The target was the bacterial small ribosomal subunit protein bS16.

Target sequence: MLTIRLSRIGKKKKPYYRVVVIERTRPRDGRVKEAVGTYDPLKKPAEIKLDAERIKHWIGLGAQPSDTVRSFLRQQKIA

Starting nanobody (VHH) sequence: QVQLVETGGGLVQPGGSLKLSCAASGSDSPPYYMGWYRQAPGKQRELVATMNILGSSYSEDSVKGRFTISRDNAKNTVYLQMNSLKPEDTAVYYCNAGNGYKSGKQYWGQGTQVTVSS

Modelled complex:
């Protein structure tokens, strides 16, 4: 299933995320189709950067955002 | 709601061609996106190709140049033209469709078997 979800990057004890379009639900077996944003939870306030045009493109092709990504989309008033 | 019916699967020799069709019914308007997934024995289901109602599409690298997705929006039908078939293309091919993520509904067909063997 084509999904849009968080993929953790960054150092031990310093969480940092990319928002990625990926086909599989398991990170080991999934290949990232495109990175479409970042999430930095350690910033005050937390920083959410989304590429709205690319996200809309993938949603229009059938990508299903995770619950967390859906929350981000609502906050930023993206499709 | 929306029902998807795949046709066109079968047995074919390596290098051969098949064309899959998937017709959507049960809705007044065509699904926004329609596409194809496949599942080989013992493997996870994988995306093959997808297309939206505006004609934008995506195909996996493993099938680019060999498979072509197309739609007939008047017939609510998506096609997959499969050329230069290889044994590794052997799988059940599933039609997938929907209108985005907010409705929460993705629709899936029952699948059609494609077997590539000499």
């Amino acid at each position: 299933m084509l999904t849009i979800r968080l993929s953790r990057i960054g150092k031990k004890k310093k969480p940092y995320y990319r928002v990625v379009v990926i086909e599989r639900t398991r990170p080991r077996d999934g290949r990232v189709k495109e990175a479409v944003g970042t999430y930095d939870p350690l910033k005050k306030p937390a920083e959410i950067k989304l590429d709205a045009e690319r996200i809309k493109h993938w949603i229009g092709l059938g990508a299903q955002p995770s619950d967390t990504v859906r929350s981000f989309l609502r906050q930023q008033k993206i499709a | 709601q929306v029902q998807l019916v795949e046709t066109g699967g079968g047995l074919v020799q390596p290098g051969g061609s098949l064309k899959l069709s998937c017709a959507a019914s049960g809705s007044d308007s065509p699904p926004y996106y329609m596409g194809w997934y496949r599942q080989a024995p013992g493997k996870q289901r994988e995306l093959v190709a997808t297309m939206n109602i505006l004609g934008s599409s995506y195909s996996e690298d493993s099938v680019k140049g060999r498979f072509t997705i197309s739609r007939d929006n008047a017939k609510n039908t998506v096609y997959l033209q499969m050329n230069s078939l290889k044994p590794e293309d052997t799988a059940v091919y599933y039609c997938n469709a929907g209108n985005g993520y907010k409705s929460g509904k993705q629709y899936w067909g029952q699948g059609t078997q494609v077997t590539v063997s000499s």

All structures, and the effect of every change on binding, were computed rather than measured.

## Mutant 1

With P30→K/Y32→W in the binder's CDR1, predicted binding was poorer than for the starting sequence, which remained the working design. Neither residue at position 30 engaged the target consistently, and W32 lay against target G60 as tyrosine had. Binder Y58 even gained a hydrogen bond to target K33, so the contacts did not explain the decline.

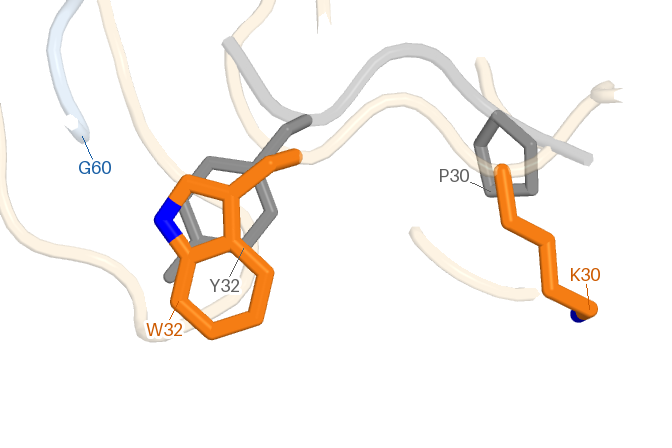
Y32→W and P30→K with target G60, showing old side chains in gray, new ones in orange and target residues in blue. Each close-up shows one of several predicted models, with close polar atoms joined by dashes; only those that persist from model to model count as bonds in the text.

## Mutant 2

Introduced into the working design, Y58→I/G100→S was a predicted setback. In CDR2, I58 still rested on target W58, but in CDR3, S100 lost the backbone hydrogen bond that glycine had made to target Q64. That loss or the removal of the aromatic ring may have been responsible.

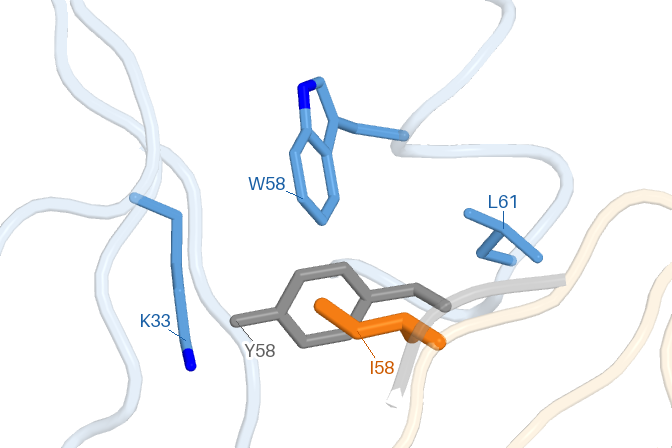
Y58→I with target K33, W58 and L61.

## Mutant 3

The Y32→Q/N52→F mutant was expected to bind far more weakly than the working design. Y32 had covered target G60, and N52 in CDR2 had grazed target G60 and L61, but the mutant could not be placed reliably. Removing one ring may have cost packing, while adding another may have crowded the same patch.

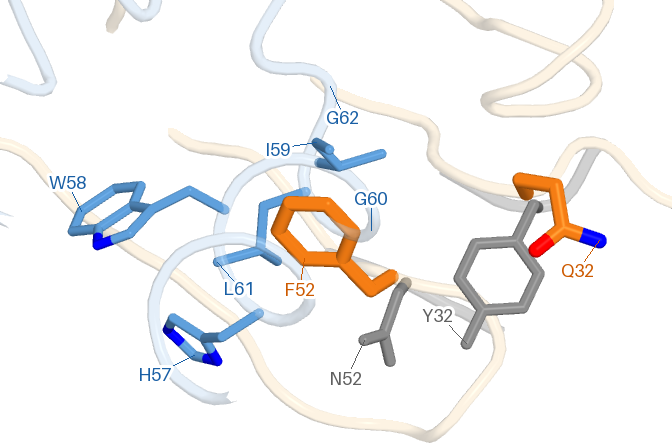
Y32→Q and N52→F overlaid on the earlier pose, with target H57 through G62.

## Mutant 4

The S56→N/G104→Y mutant was predicted to bind more avidly and became the working design. Where glycine had made no lasting contact, Y104 in CDR3 packed against target I59, P65 and R70, and its backbone hydrogen-bonded to target Q64. Binder Y101 ceased to pack on target I59, and N56 in CDR2 only brushed target H57 and L61. An aromatic ring suits a largely nonpolar patch, making Y104 the more plausible contributor, although neither change was tested alone.

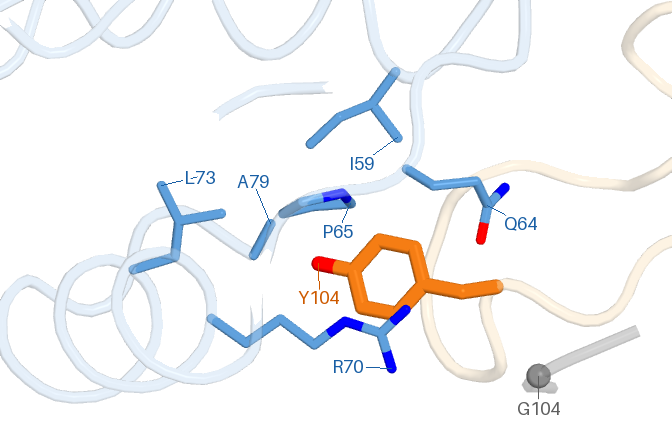
G104→Y with target I59, Q64, P65 and R70.

## Mutant 5

When Y33→S/Y104→S was introduced, modelled binding became much looser, and no dependable complex emerged. Y33 in CDR1 had spanned target G60, L61 and G62, while Y104 had covered target I59, P65 and R70. Serine was presumably too small and polar to replace one or both rings.

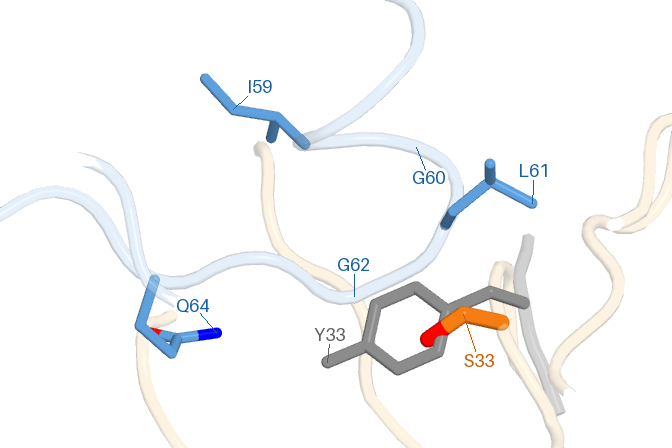
Y33→S with target G60, L61, G62 and Q64.

## Mutant 6

The N52→T/Q106→W mutant was dropped, as its predicted binding was far worse. N52 had rested on target L61, and Q106 in CDR3 on target M1 and Q64. Branched threonine or bulky tryptophan may have fitted poorly, but the pose was too uncertain to tell.

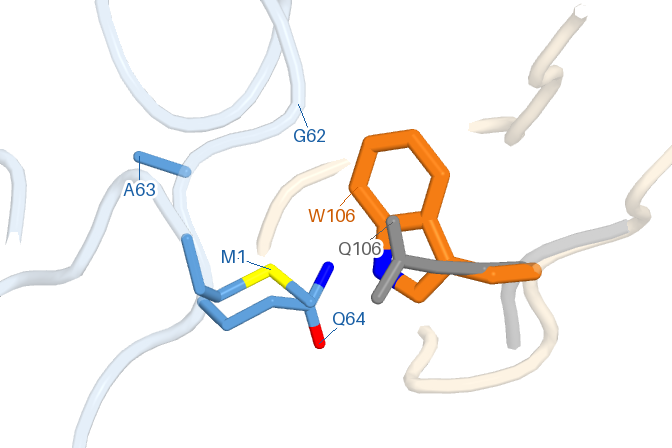
Q106→W overlaid on the earlier pose, with target M1, G62, A63 and Q64.

## Mutant 7

With N99→T/Y101→W/S103→G/Q106→S in CDR3, predicted binding was better, and all four changes entered the working design. W101 packed against target I59 and G60, whereas tyrosine had only skimmed I59. S106 gave up packing on target M1 and barely reached target Q64, which gained a hydrogen bond from binder Y33. Binder positions 99 and 103 made no persistent contact before or after. The larger ring or the new bond may have supplied the gain.

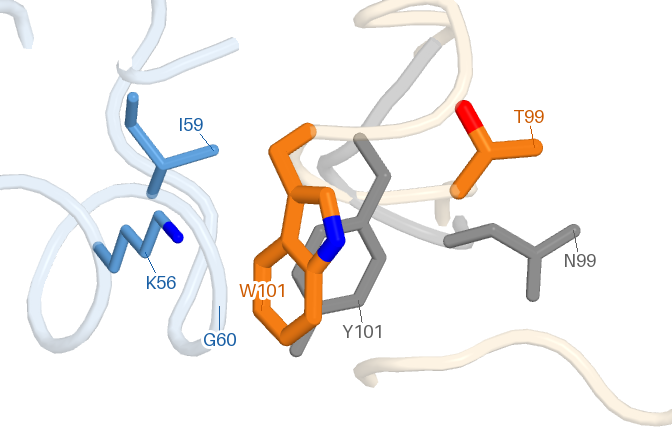
Y101→W and N99→T with target K56, I59 and G60.

## Mutant 8

Introduced into this binder, Y32→W/K102→Y was a large predicted setback. W32 kept the contact with target G60, CDR3 position 102 remained unengaged, and binder L47 gained packing on target L2. These contacts left the decline unexplained.

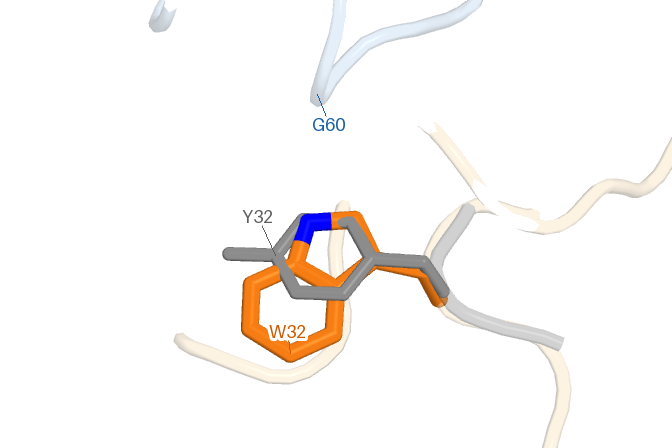
Y32→W with target G60.

## Mutant 9

The L54→D/K102→Y mutant was expected to show much weaker binding than the working design. CDR2 position 54 had no stable contact in either form. Y102 now lay on target I59, while binder W101 lost its packing there and Y104 lost both target I59 and P65. The added ring may have displaced its neighbours, although an effect of the new charge could not be excluded.

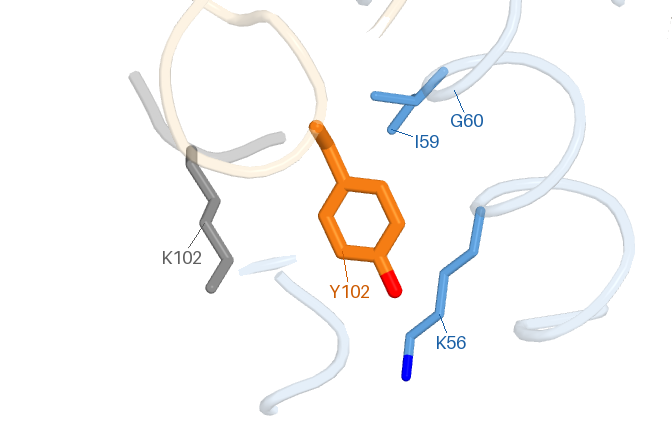
K102→Y with target K56, I59 and G60, the old binder overlaid on the new pose.

## Mutant 10

The CDR2 mutant T50→S/S57→E was predicted to bind far less avidly than the working design. S50 kept the hydrogen bond to the backbone of target L61 but no longer packed against it, probably for lack of threonine's methyl group. E57, like serine, only grazed that leucine. Binder L47 gained packing on target L2, but Y37 lost its hydrogen bond to that residue's backbone, and target K33 lost both its packing with binder Y58 and its salt bridge with binder E60.

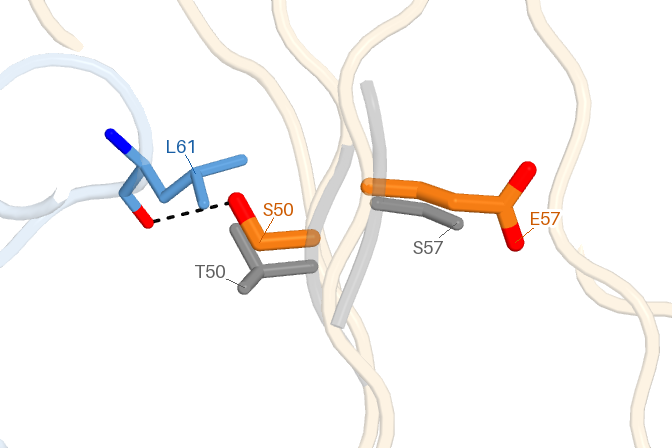
T50→S and S57→E with target L61.

## Mutant 11

When W101→L/K102→Y was introduced, modelled binding was looser. L101 did not maintain tryptophan's contacts with target I59 and G60, and Y102 settled on target A79. Binder Y32 and G103 gained contacts, but Y33, N52 and Y58 lost interactions with target G60, L61 and K33, respectively, suggesting an unfavourable shift across the interface.

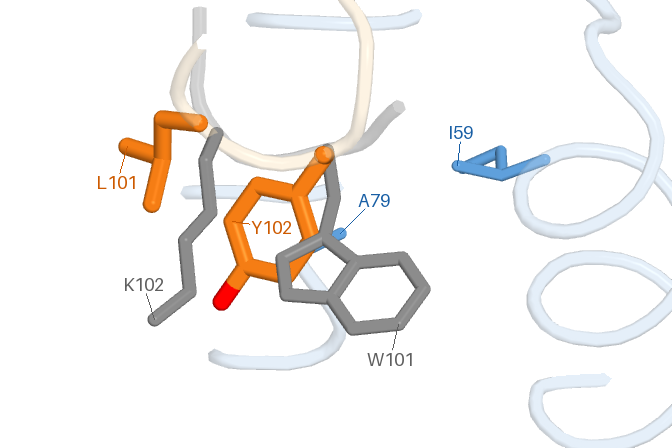
W101→L and K102→Y with target I59 and A79, the old binder overlaid on the new pose.

## Mutant 12

The Y104→S/S106→P mutant was discarded, with much poorer predicted binding. S104 merely brushed target Q64, giving up tyrosine's packing on target I59, P65 and R70, and P106 touched target M1 and Q64 only lightly. Loss of the ring was a likely cause, although proline may also have constrained the loop.

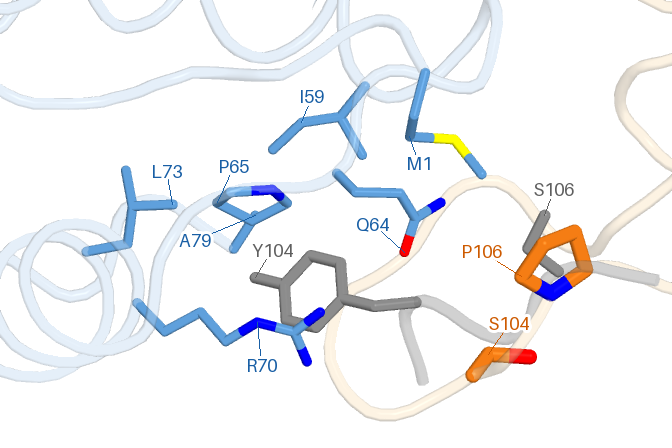
Y104→S and S106→P with target M1, I59, Q64, P65 and R70.

## Mutant 13

With W101→L/K105→E, predicted binding improved, and the mutant became the working design. L101 packed on target K56 and I59 instead of I59 and G60, and E105 lightly touched target Q64 where lysine had been unengaged. Leucine can pair with isoleucine and the aliphatic stem of lysine, and the charge reversal may have suited this basic target. Because mutant 11 shared W101→L, the accompanying change evidently decided between the two outcomes.

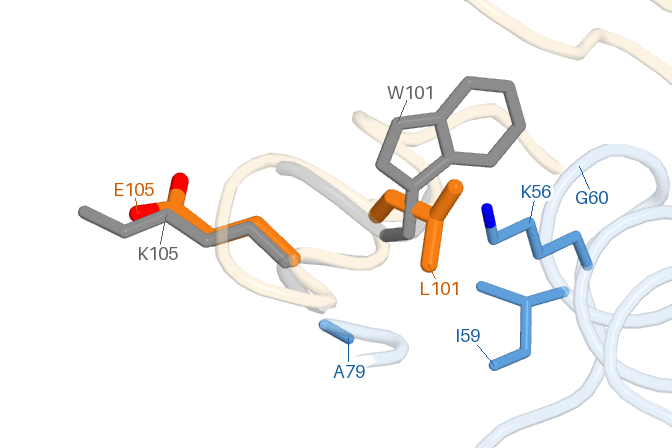
W101→L and K105→E with target K56, I59, G60 and A79.

## Mutant 14

Introduced together, S57→N/Y58→N/G100→D/Y104→F was a severe predicted setback that left no credible pose. Y58 had packed on target K33 and W58 and hydrogen-bonded to K33, a combination that short asparagine was unlikely to reproduce. S57 and G100 had only skimmed target L61 and I59, respectively. F104 kept the ring that had covered target I59, P65 and R70, and the cost of losing its hydroxyl could not be separated from the rest.

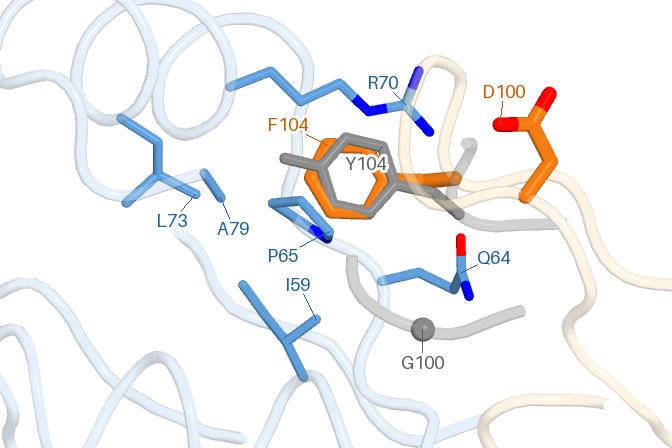
Y104→F and G100→D with target I59, Q64, P65 and R70.

## Mutant 15

The Y33→D/Y58→H mutant was expected to bind much more weakly than the working design, and its placement was unreliable. Aspartate put a short, charged group where a ring had covered target G60 through G62 and hydrogen-bonded to target Q64. Histidine may also have failed to bridge target K33 and W58.

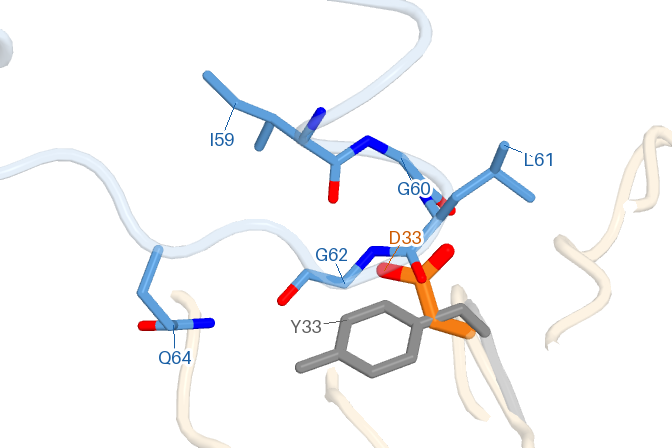
Y33→D overlaid on the earlier pose, with target G60, L61, G62 and Q64.

## Mutant 16

The Y33→P/M51→L/Y58→Q/S106→G mutant was predicted to bind far less avidly than the working design, with no well-defined complex. M51 in CDR2 and S106 had made only marginal contact with target L61 and Q64, respectively. Removal of the two well-packed tyrosines therefore seemed the likelier cause, perhaps compounded by altered backbone flexibility.

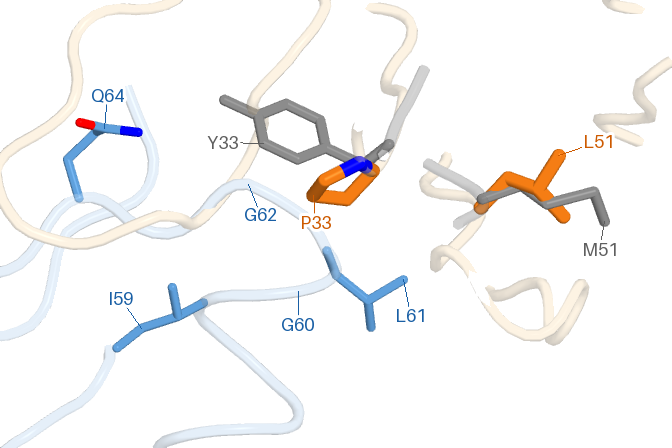
Y33→P and M51→L overlaid on the earlier pose, with target G60, L61, G62 and Q64.

## Mutant 17

When Y58→N/G100→L was introduced, modelled binding was much looser and the binder could not be positioned with confidence. The ring against target K33 and W58 was again removed, and leucine may have crowded the loop where glycine had approached target I59.

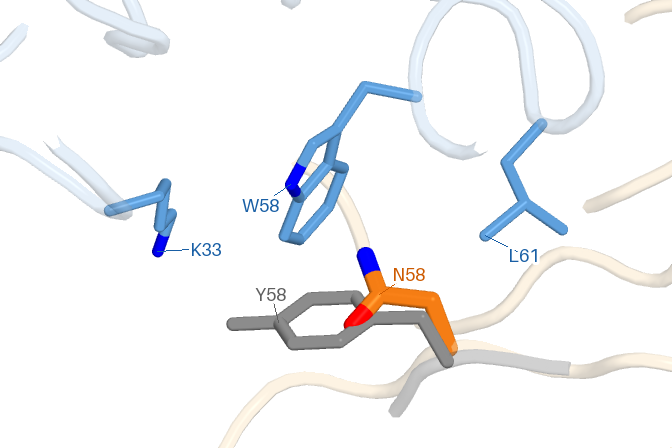
Y58→N overlaid on the earlier pose, with target K33, W58 and L61.

## Final design and target preferences

Mutant 13 was the best design overall, with a confidently modelled interface and far better predicted binding than the start. It carried S56→N/N99→T/Y101→L/S103→G/G104→Y/K105→E/Q106→S.

Final sequence: QVQLVETGGGLVQPGGSLKLSCAASGSDSPPYYMGWYRQAPGKQRELVATMNILGNSYSEDSVKGRFTISRDNAKNTVYLQMNSLKPEDTAVYYCNAGTGLKGYESYWGQGTQVTVSS

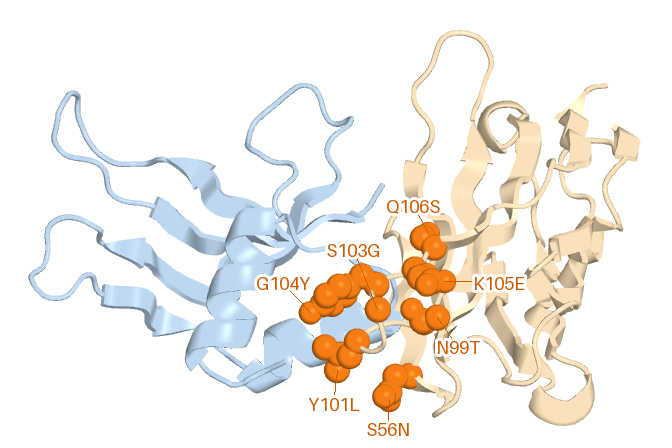
The final complex, with the target in pale blue, the binder in pale orange and side chains that differ from the start as orange spheres.

Because changes were always combined, preferences at single positions remained inferences. The predictions favoured binder tyrosines at position 33 over target G60 through G62 and Q64, at 58 against target K33 and W58, and at 104 on target I59, P65 and R70. They also favoured a hydrophobic residue, leucine or tryptophan, at 101 beside target I59, along with Y32 on target G60 and the compact, polar T50 and N52 on target L61. The unchanged framework completed the interface, with Y37 and W108 at target M1, Q44 on target T25, the L47 backbone bonded to target E23, and E60 paired with target K33.

The predictions disfavoured every mutant that replaced the binder's tyrosine at 32, 33, 58 or 104, added a side chain at G100, shortened T50, altered N52, or placed tyrosine at 102 or tryptophan or proline at 106. Aromatic bulk appeared useful where it covered nonpolar target surface, but adding rings elsewhere in the loops was not generally favoured.